The surface this binder covers, on a putative acetyltransferase, runs across several helices, strands and loops. It mixes aromatic and aliphatic side chains with a scattering of acidic ones.

The target sequence is: MFHLRQANSADLLRNYEIWRTAVEATHHFLDAANRETIGKMVAEEYLPNAEFTVAVDDHDLPHAFLGTTEHHMDALFVHADSRGMGLGRLLLDSFRAGKDAVTVDVNEQNPDATGFYERLGFKVTSRSELDDQGRPYPILHLRWDRPKG

We start from this 89-residue minibinder: SVRERLRELLRELVRLRDLDDQIRKLKRILEFAKRERLSFEQVKGDFKEAFRQFPEEVARILQRIFVSFFFRQAMNRHGGAAASASSRR

Predicted structure:
Amino acid sequence: MFHLRQANSADLLRNYEIWRTAVEATHHFLDAANRETIGKMVAEEYLPNAEFTVAVDDHDLPHAFLGTTEHHMDALFVHADSRGMGLGRLLLDSFRAGKDAVTVDVNEQNPDATGFYERLGFKVTSRSELDDQGRPYPILHLRWDRPKG
Amino acid sequence: SVRERLRELLRELVRLRDLDDQIRKLKRILEFAKRERLSFEQVKGDFKEAFRQFPEEVARILQRIFVSFFFRQAMNRHGGAAASASSRR
């Protein structure tokens, strides 16, 4: 059984493991140098300073986390060993509660991610040919709107 | 240069006194950095130096906004864990 809570400093090492295992399992297109650079920023800057929600088991161990800014999903990661347990949906549903619309960006080279969001009602609204660093990694911009009545 | 313009904008940020103005200005500076395709590694020193010039409580808020902005770009650009979020019912 899983429930949600806010992350705290005791979760730091575990949340890094969630990120690392998830990225290793799903982001094969990311070369080792970029992964190391991002991992350093995650461990040293993001996890210590950001606020995010974790999905924890009955032993209070995190298996997934969600970071957001206003109505945008910054990050949604599930530990590689905990995939297929509905944790992504659990976190997403909590974020969407009380909102008329939310957004997320997905790398085009990760079609499983696009499929996940589309099954949950997101639609692709636009595409950027280059990433924010000008590299040829296209980005799909997705939006969910709360269904009418 | 783009880096010199970034430093000018950060100096303008440091001169602001109101927290809401500081947050709005920081967000504009971050969007500038995004438009100019500056990486986290290229800019982190300049932002951290600017943040050190604020009282600790304000610096912490601005640091949080800064790191969340770049983390979002890095992770959303790489699929934001969408494959990890895959629901297998």
């Amino acid at each position: 059984m899983f429930h949600l809570r806010q992350a705290n400093s005791a979760d730091l090492l575990r949340n890094y493991e969630i990120w690392r295992t998830a990225v290793e399992a799903t982001h094969h297109f990311l070369d080792a140098a970029n992964r190391e650079t991002i991992g350093k920023m995650v461990a040293e800057e993001y996890l210590p300073n950001a606020e995010f929600t974790v999905a924890v088991d009955d032993h209070d161990l995190p298996h997934a986390f969600l970071g957001t800014t206003e109505h945008h999903m910054d990050a949604l990661f599930v530990h590689a060993d905990s995939r297929g347990m509905g944790l992504g949906r659990l976190l997403l549903d909590s974020f969407r509660a009380g909102k008329d619309a939310v957004t997320v960006d997905v790398n085009e080279q990760n079609p499983d991610a696009t499929g996940f969001y589309e099954r949950l009602g997101f639609k692709v609204t636009s595409r950027s040919e280059l990433d924010d660093q000008g590299r040829p990694y296209p980005i799909l911009h997705l939006r969910w709107d709360r269904p009418k009545g | 240069s783009v880096r010199e313009r970034l430093r000018e904008l950060l100096r303008e940020l440091v001169r602001l006194r109101d927290l809401d103005d500081q947050i709005r200005k920081l967000k504009r500076i971050l969007e500038f950095a995004k438009r100019e395709r500056l990486s986290f590694e290229q800019v982190k020193g300049d932002f951290k130096e600017a943040f050190r010039q604020f009282p600790e409580e304000v610096a912490r808020i601005l640091q949080r906004i800064f790191v969340s902005f770049f983390f979002r770009q890095a992770m959303n650009r790489h699929g934001g864990a969408a494959a990890s979020a895959s629901s297998r019912r």

Every structure and every effect on binding here is computed, and none is measured.

At the outset, the binder's fourth helix lies along the target, with its F71 among target M41, V42, Y46, A75 and F77. A loop follows that helix and runs to the end of the chain. We compare each mutant with the baseline, meaning the best design so far.

We begin with R77K in the fourth helix and G80I in the loop, and the mutant ranks better. Binder R77 lay against target D131 and Q133, near the like charge of R135, whereas lysine only grazes the target. Glycine hardly reached target H27, but isoleucine nestles against V23, H27, L30 and F77, and its backbone hydrogen-bonds to N107. Added nonpolar contact and relieved repulsion could each help. Both edits enter the baseline.

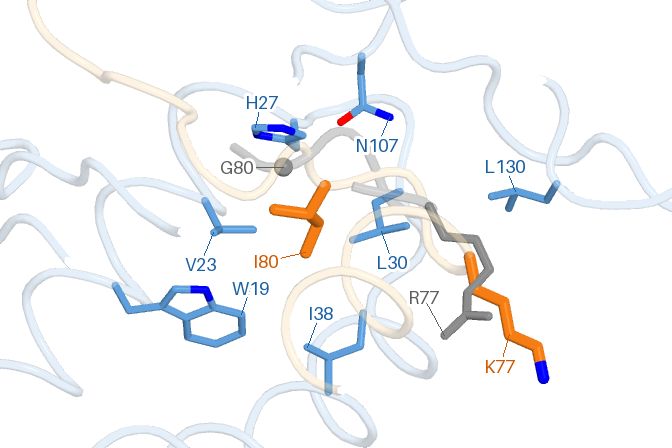
R77K and G80I near target V23, H27, L30 and N107, with old side chains gray, new ones orange and target residues blue. Here and below, any dashes link polar atoms that lie close in one sampled model; the text goes by what most predictions agree on, which may be fewer bonds.

With R88A, near the end of the loop, the modelled interface improves. The arginine only brushed target G84, while alanine settles against F116. A methyl group probably suits that aromatic surface better than a long charged chain. We keep it.

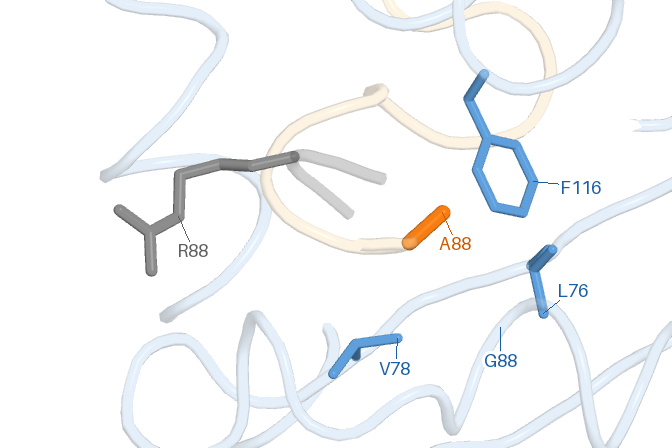
R88A with target L76, V78, G88 and F116.

K48R in the third helix and S87A in the loop leave the ranking about level. The lysine's salt bridge to target E45 disappears, as does the serine's contact with target V78, and neither replacement finds a steady partner. Those contacts appear dispensable, and the baseline stays.

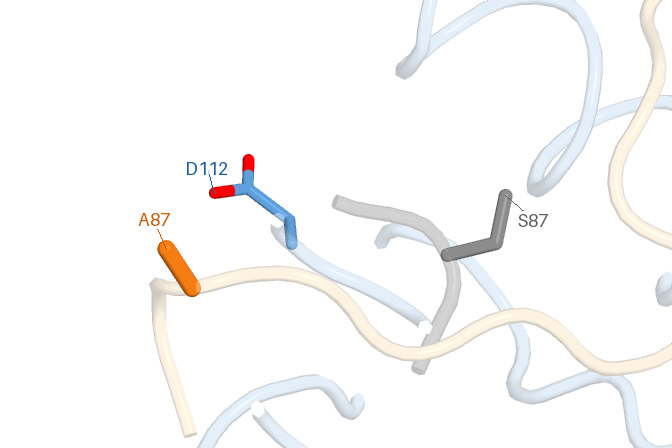
S87A with target D112.

K48E, paired with A85I in the loop, ranks worse. Isoleucine adds target L76 to the alanine's contact with F116, but glutamate puts a negative charge beside target E45. Since simply losing that bridge was tolerated, repulsion is a plausible cause, though the bulkier isoleucine could also contribute. We take neither.

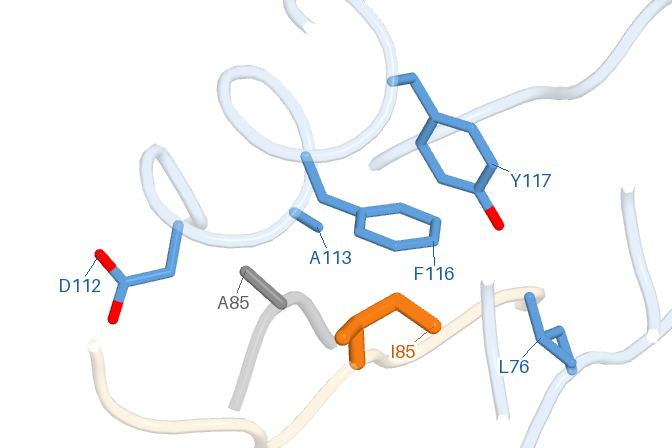
A85I with target L76, A113, F116 and Y117.

The modelled interface improves with R64K and H78N in the fourth helix and A81S in the loop. Lysine preserves the arginine's salt bridge to target E51. Asparagine stays on target L30 and I38, giving up the histidine's contact with N34. Serine remains against target V106, and hydrogen-bonds to N110 and the backbone of N107. A small hydroxyl fits such polar neighbors, although we cannot separate its effect. All three go forward.

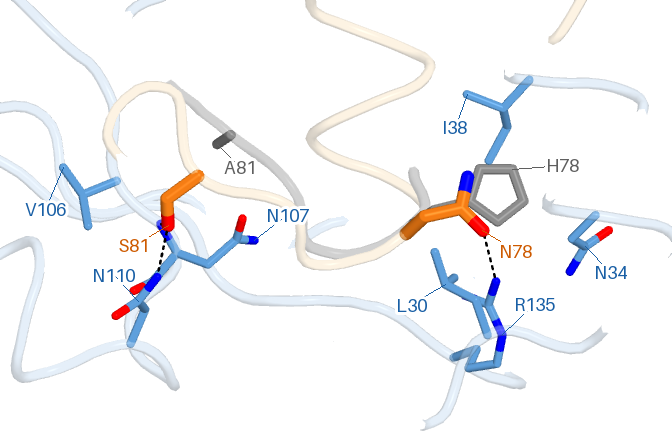
H78N and A81S with target L30, I38, V106, N107 and N110.

K77R and I80F together rank far worse. The restored arginine hydrogen-bonds to target Q133 but lies against positively charged R135. Phenylalanine keeps target V23 and H27 while losing L30, F77 and the backbone bond to N107, and binder S81 lets go of target N110. The ring may be the wrong shape for this hollow. Both edits are dropped.

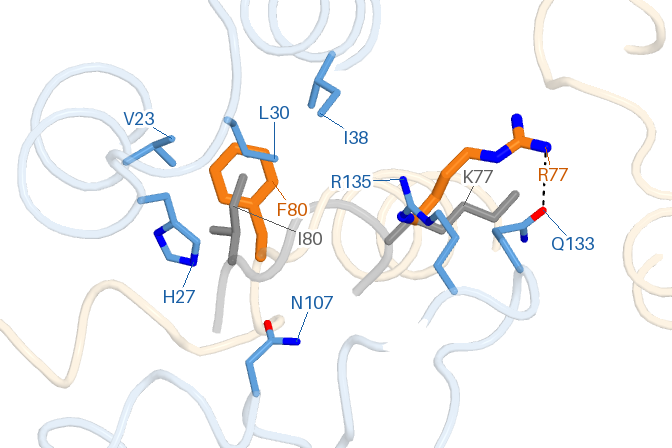
I80F and K77R with target V23, H27, L30, Q133 and R135.

Combine F40H in the third helix with K64L, and the modelled interface deteriorates. Histidine retains target E45 but loses the phenylalanine's contact with M41. Leucine holds target A50 but cannot pair with E51. Either loss might matter, and new polar contacts from binder K44 and S68 evidently fail to compensate. The baseline stands.

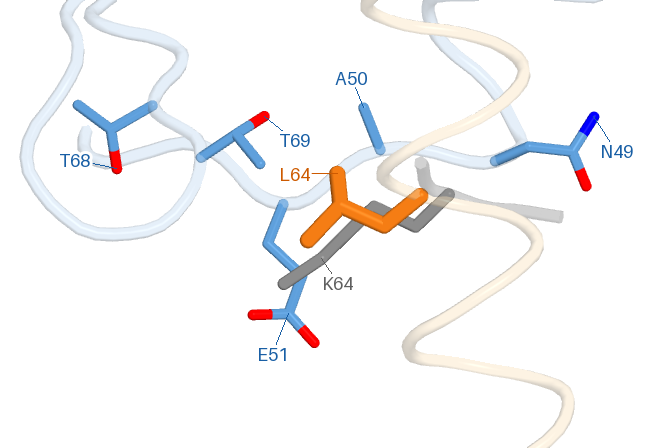
K64L with target N49, A50 and E51.

F71L and M75Q, both in the fourth helix, rank far worse. Before, the phenylalanine filled the pocket around target M41, V42, Y46 and F77, and the methionine rested on W19. Now the binder cannot be placed with confidence, so we have no new contacts to read. Shrinking one hydrophobic side chain and making the other polar may remove the anchor. We discard the pair.

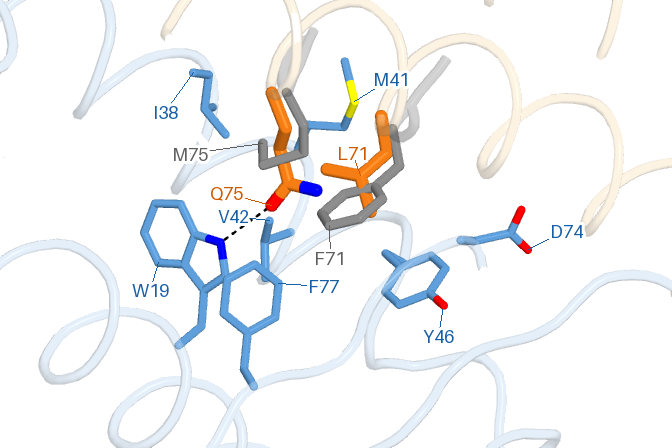
F71L and M75Q with target W19, M41, V42, Y46 and F77.

S84D, in the loop, makes little difference. Serine skimmed target A22 and L76, while aspartate lies against V78 and G88, and binder R89 gains a salt bridge to target D112. The contacts don't explain why no gain follows. We leave the baseline alone.

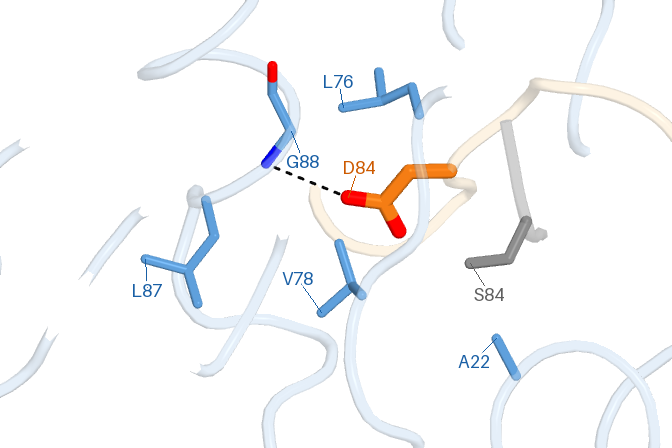
S84D with target A22, L76, V78 and G88.

The loop edits I80R and A88L give a mutant that ranks worse. Arginine keeps target V23 and H27 and reaches T26 and F29, but gives up L30, F77 and the bond to N107. Binder S81 again loses target N110. Leucine meets target L76, F116 and Y117, where alanine made only light contact. As with phenylalanine, the longer residue at binder position 80 may fit poorly. Neither edit is kept.

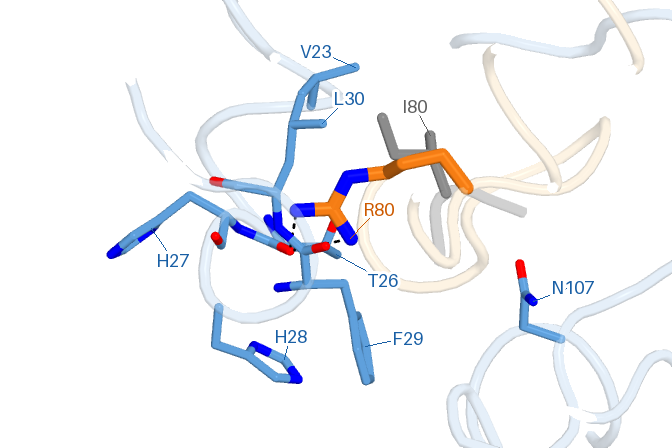
I80R with target V23, T26, H27, F29 and L30.

S84D returns alongside N76A in the fourth helix, and the mutant ranks better. Asparagine leaned on target I139; alanine instead makes a backbone hydrogen bond to N107, while binder I80 loses its own. The aspartate touches the target only lightly. Because S84D alone was neutral on this baseline, N76A is the likely source of the gain, perhaps by letting the helix seat closer. We adopt both.

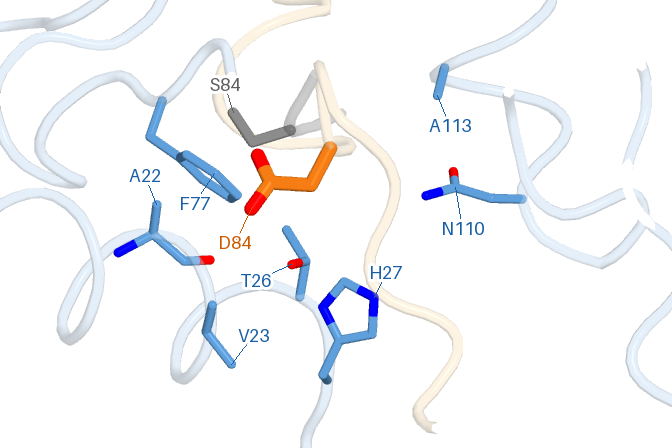
S84D with target A22, V23, T26, H27 and F77.

With F71Y and G79H, the latter at the start of the loop, the modelled interface deteriorates sharply. The binder shifts, and tyrosine keeps most of the pocket but trades target F77 for D74. Histidine replaces the glycine's backbone bond to target H27 with one to L76. The pocket may dislike a hydroxyl, or the loop may have no room for a side chain. We pass on both.

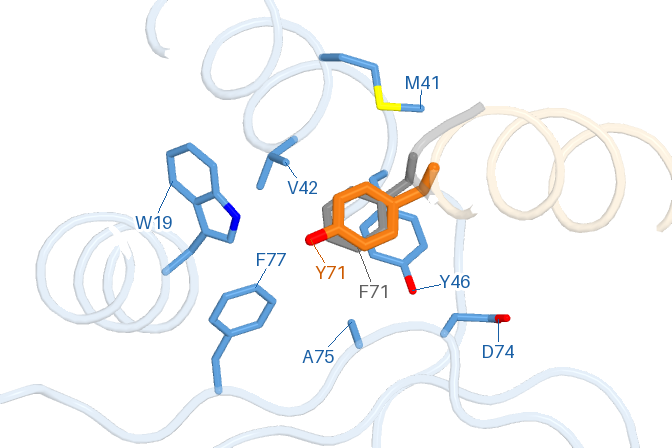
F71Y with target M41, V42, Y46, D74 and F77.

A74M in the fourth helix and R89Q at the chain's end rank about the same as the baseline. Methionine lies against target I38 and M41, where alanine scarcely reached, and glutamine is as loosely engaged as arginine was. Binder K77 and A83 lose contacts, possibly offsetting the extra packing. Nothing is carried forward.

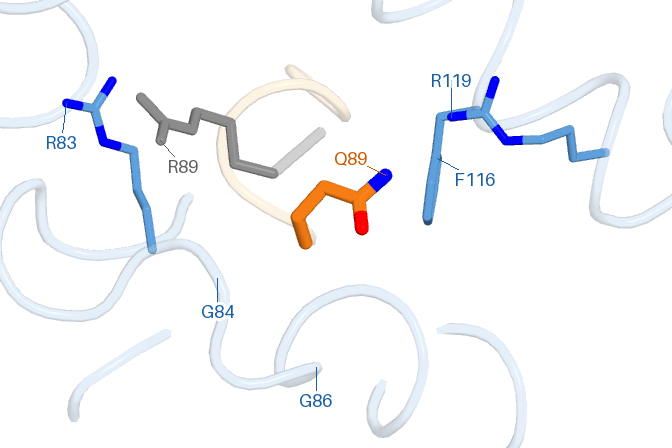
R89Q with target G84, G86 and F116.

F40K, with S68D and M75L in the fourth helix, ranks far worse. Lysine trades packing on target M41 for a salt bridge to E45. Aspartate brings a like charge close to target D74, which serine merely grazed. Leucine leaves target W19 for a site around L30, I38 and Y137, and the binder docks differently. Lost hydrophobic contacts and repulsion are both suspects, and all three edits are dropped.

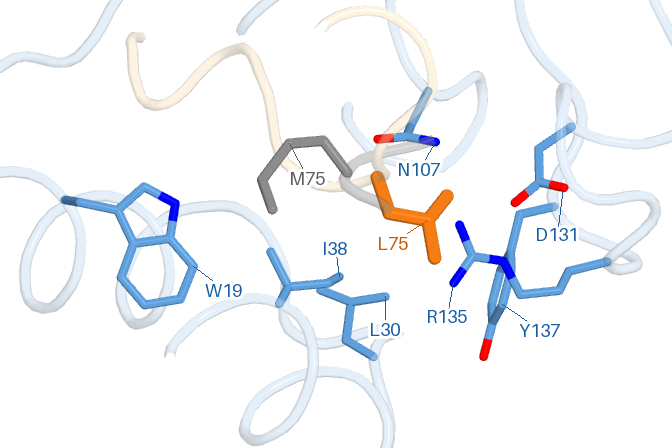
M75L with target W19, L30, I38 and Y137.

G79Q by itself also ranks far worse. Glycine offered a backbone bond to target H27, while glutamine hydrogen-bonds to T26, H27 and L76 and presses against A22, V23 and F77. Yet the binder shifts, and its M75 comes off target W19. As with histidine, a side chain here seems to push the rest out of place. Glycine stays.

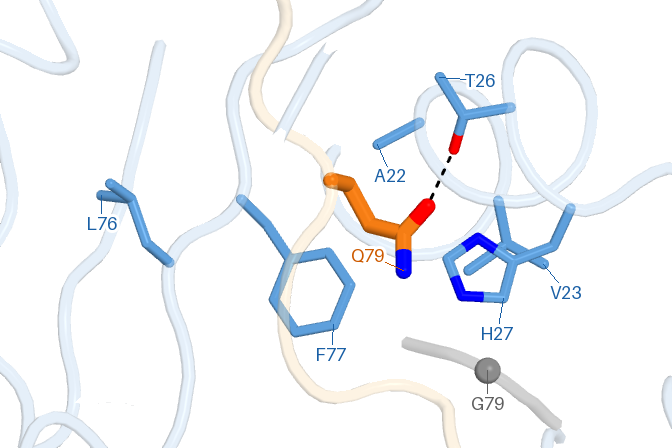
G79Q with target A22, V23, T26, H27, L76 and F77.

The ranking hardly moves for K34R, in the second helix. Lysine had no steady partner and arginine just brushes target L130, so this position seems peripheral. We keep the lysine.

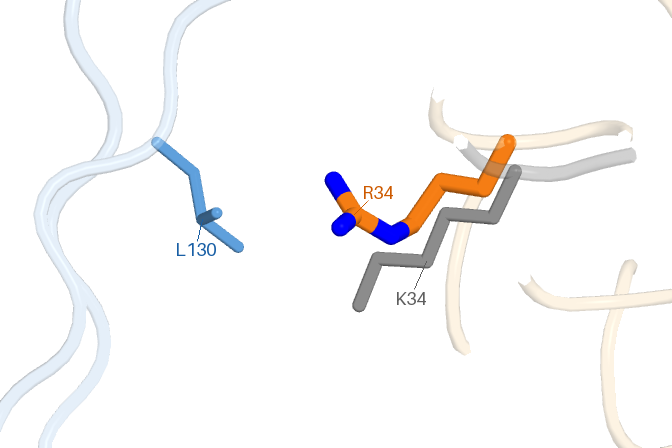
K34R with target L130.

L19P in the second helix, together with K64S, also ranks about level. Binder position 19 has no lasting target contact either way. Serine gives up the salt bridge to target E51, so that bridge looks optional, and its loss alone probably does not explain the setback with F40H and K64L. The baseline is unchanged.

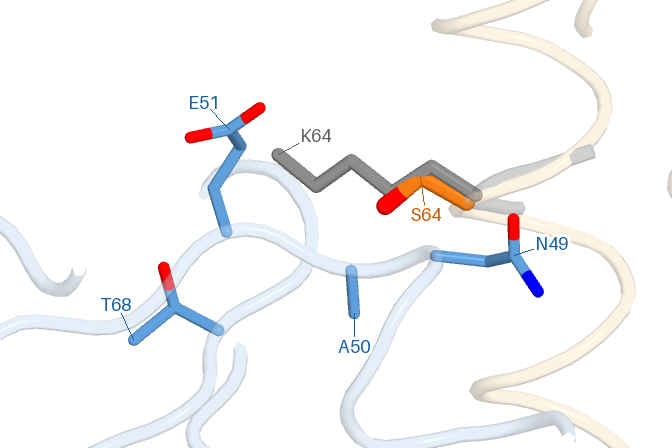
K64S with target N49, A50 and E51.

The best design, then, carries R64K, N76A, R77K, H78N, G80I, A81S, S84D and R88A. It ranks far better than the start, with a confidently predicted interface.

Its sequence is: SVRERLRELLRELVRLRDLDDQIRKLKRILEFAKRERLSFEQVKGDFKEAFRQFPEEVARILQKIFVSFFFRQAMAKNGISAADASSAR

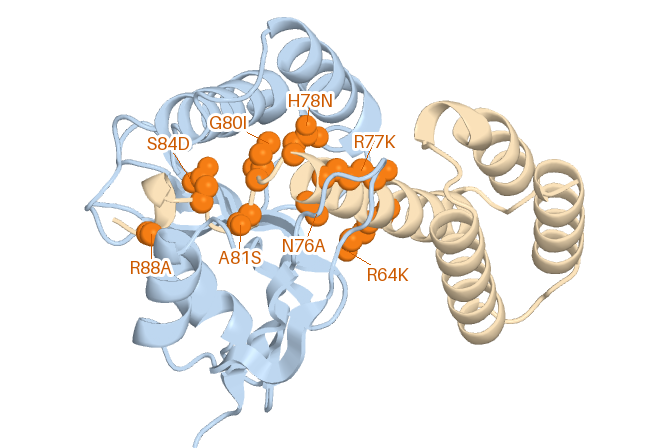
The final complex, with the target pale blue, the binder pale orange and side chains that differ from the start as orange spheres.

So what does this target want? The predictions favor a hydrophobic anchor, with binder F71 in the pocket of target M41, V42, Y46 and F77, binder M75 on target W19, and binder F40 against target M41. Every mutant that altered these ranked lower, though always with other edits present.

Around the start of the loop, they favor a close fit: alanine at binder position 76, glycine at 79, isoleucine at 80 against target V23, H27 and F77, and serine at 81 bonding to target N107 and N110. Farther along, alanine at binder position 88 suits target F116.

The salt bridges from binder positions 48 and 64 appear negotiable. What the predictions disfavor most clearly is a bulky side chain at binder position 79. More tentatively, avoid a ring or long charged chain at 80, and acids facing target E45 or D74.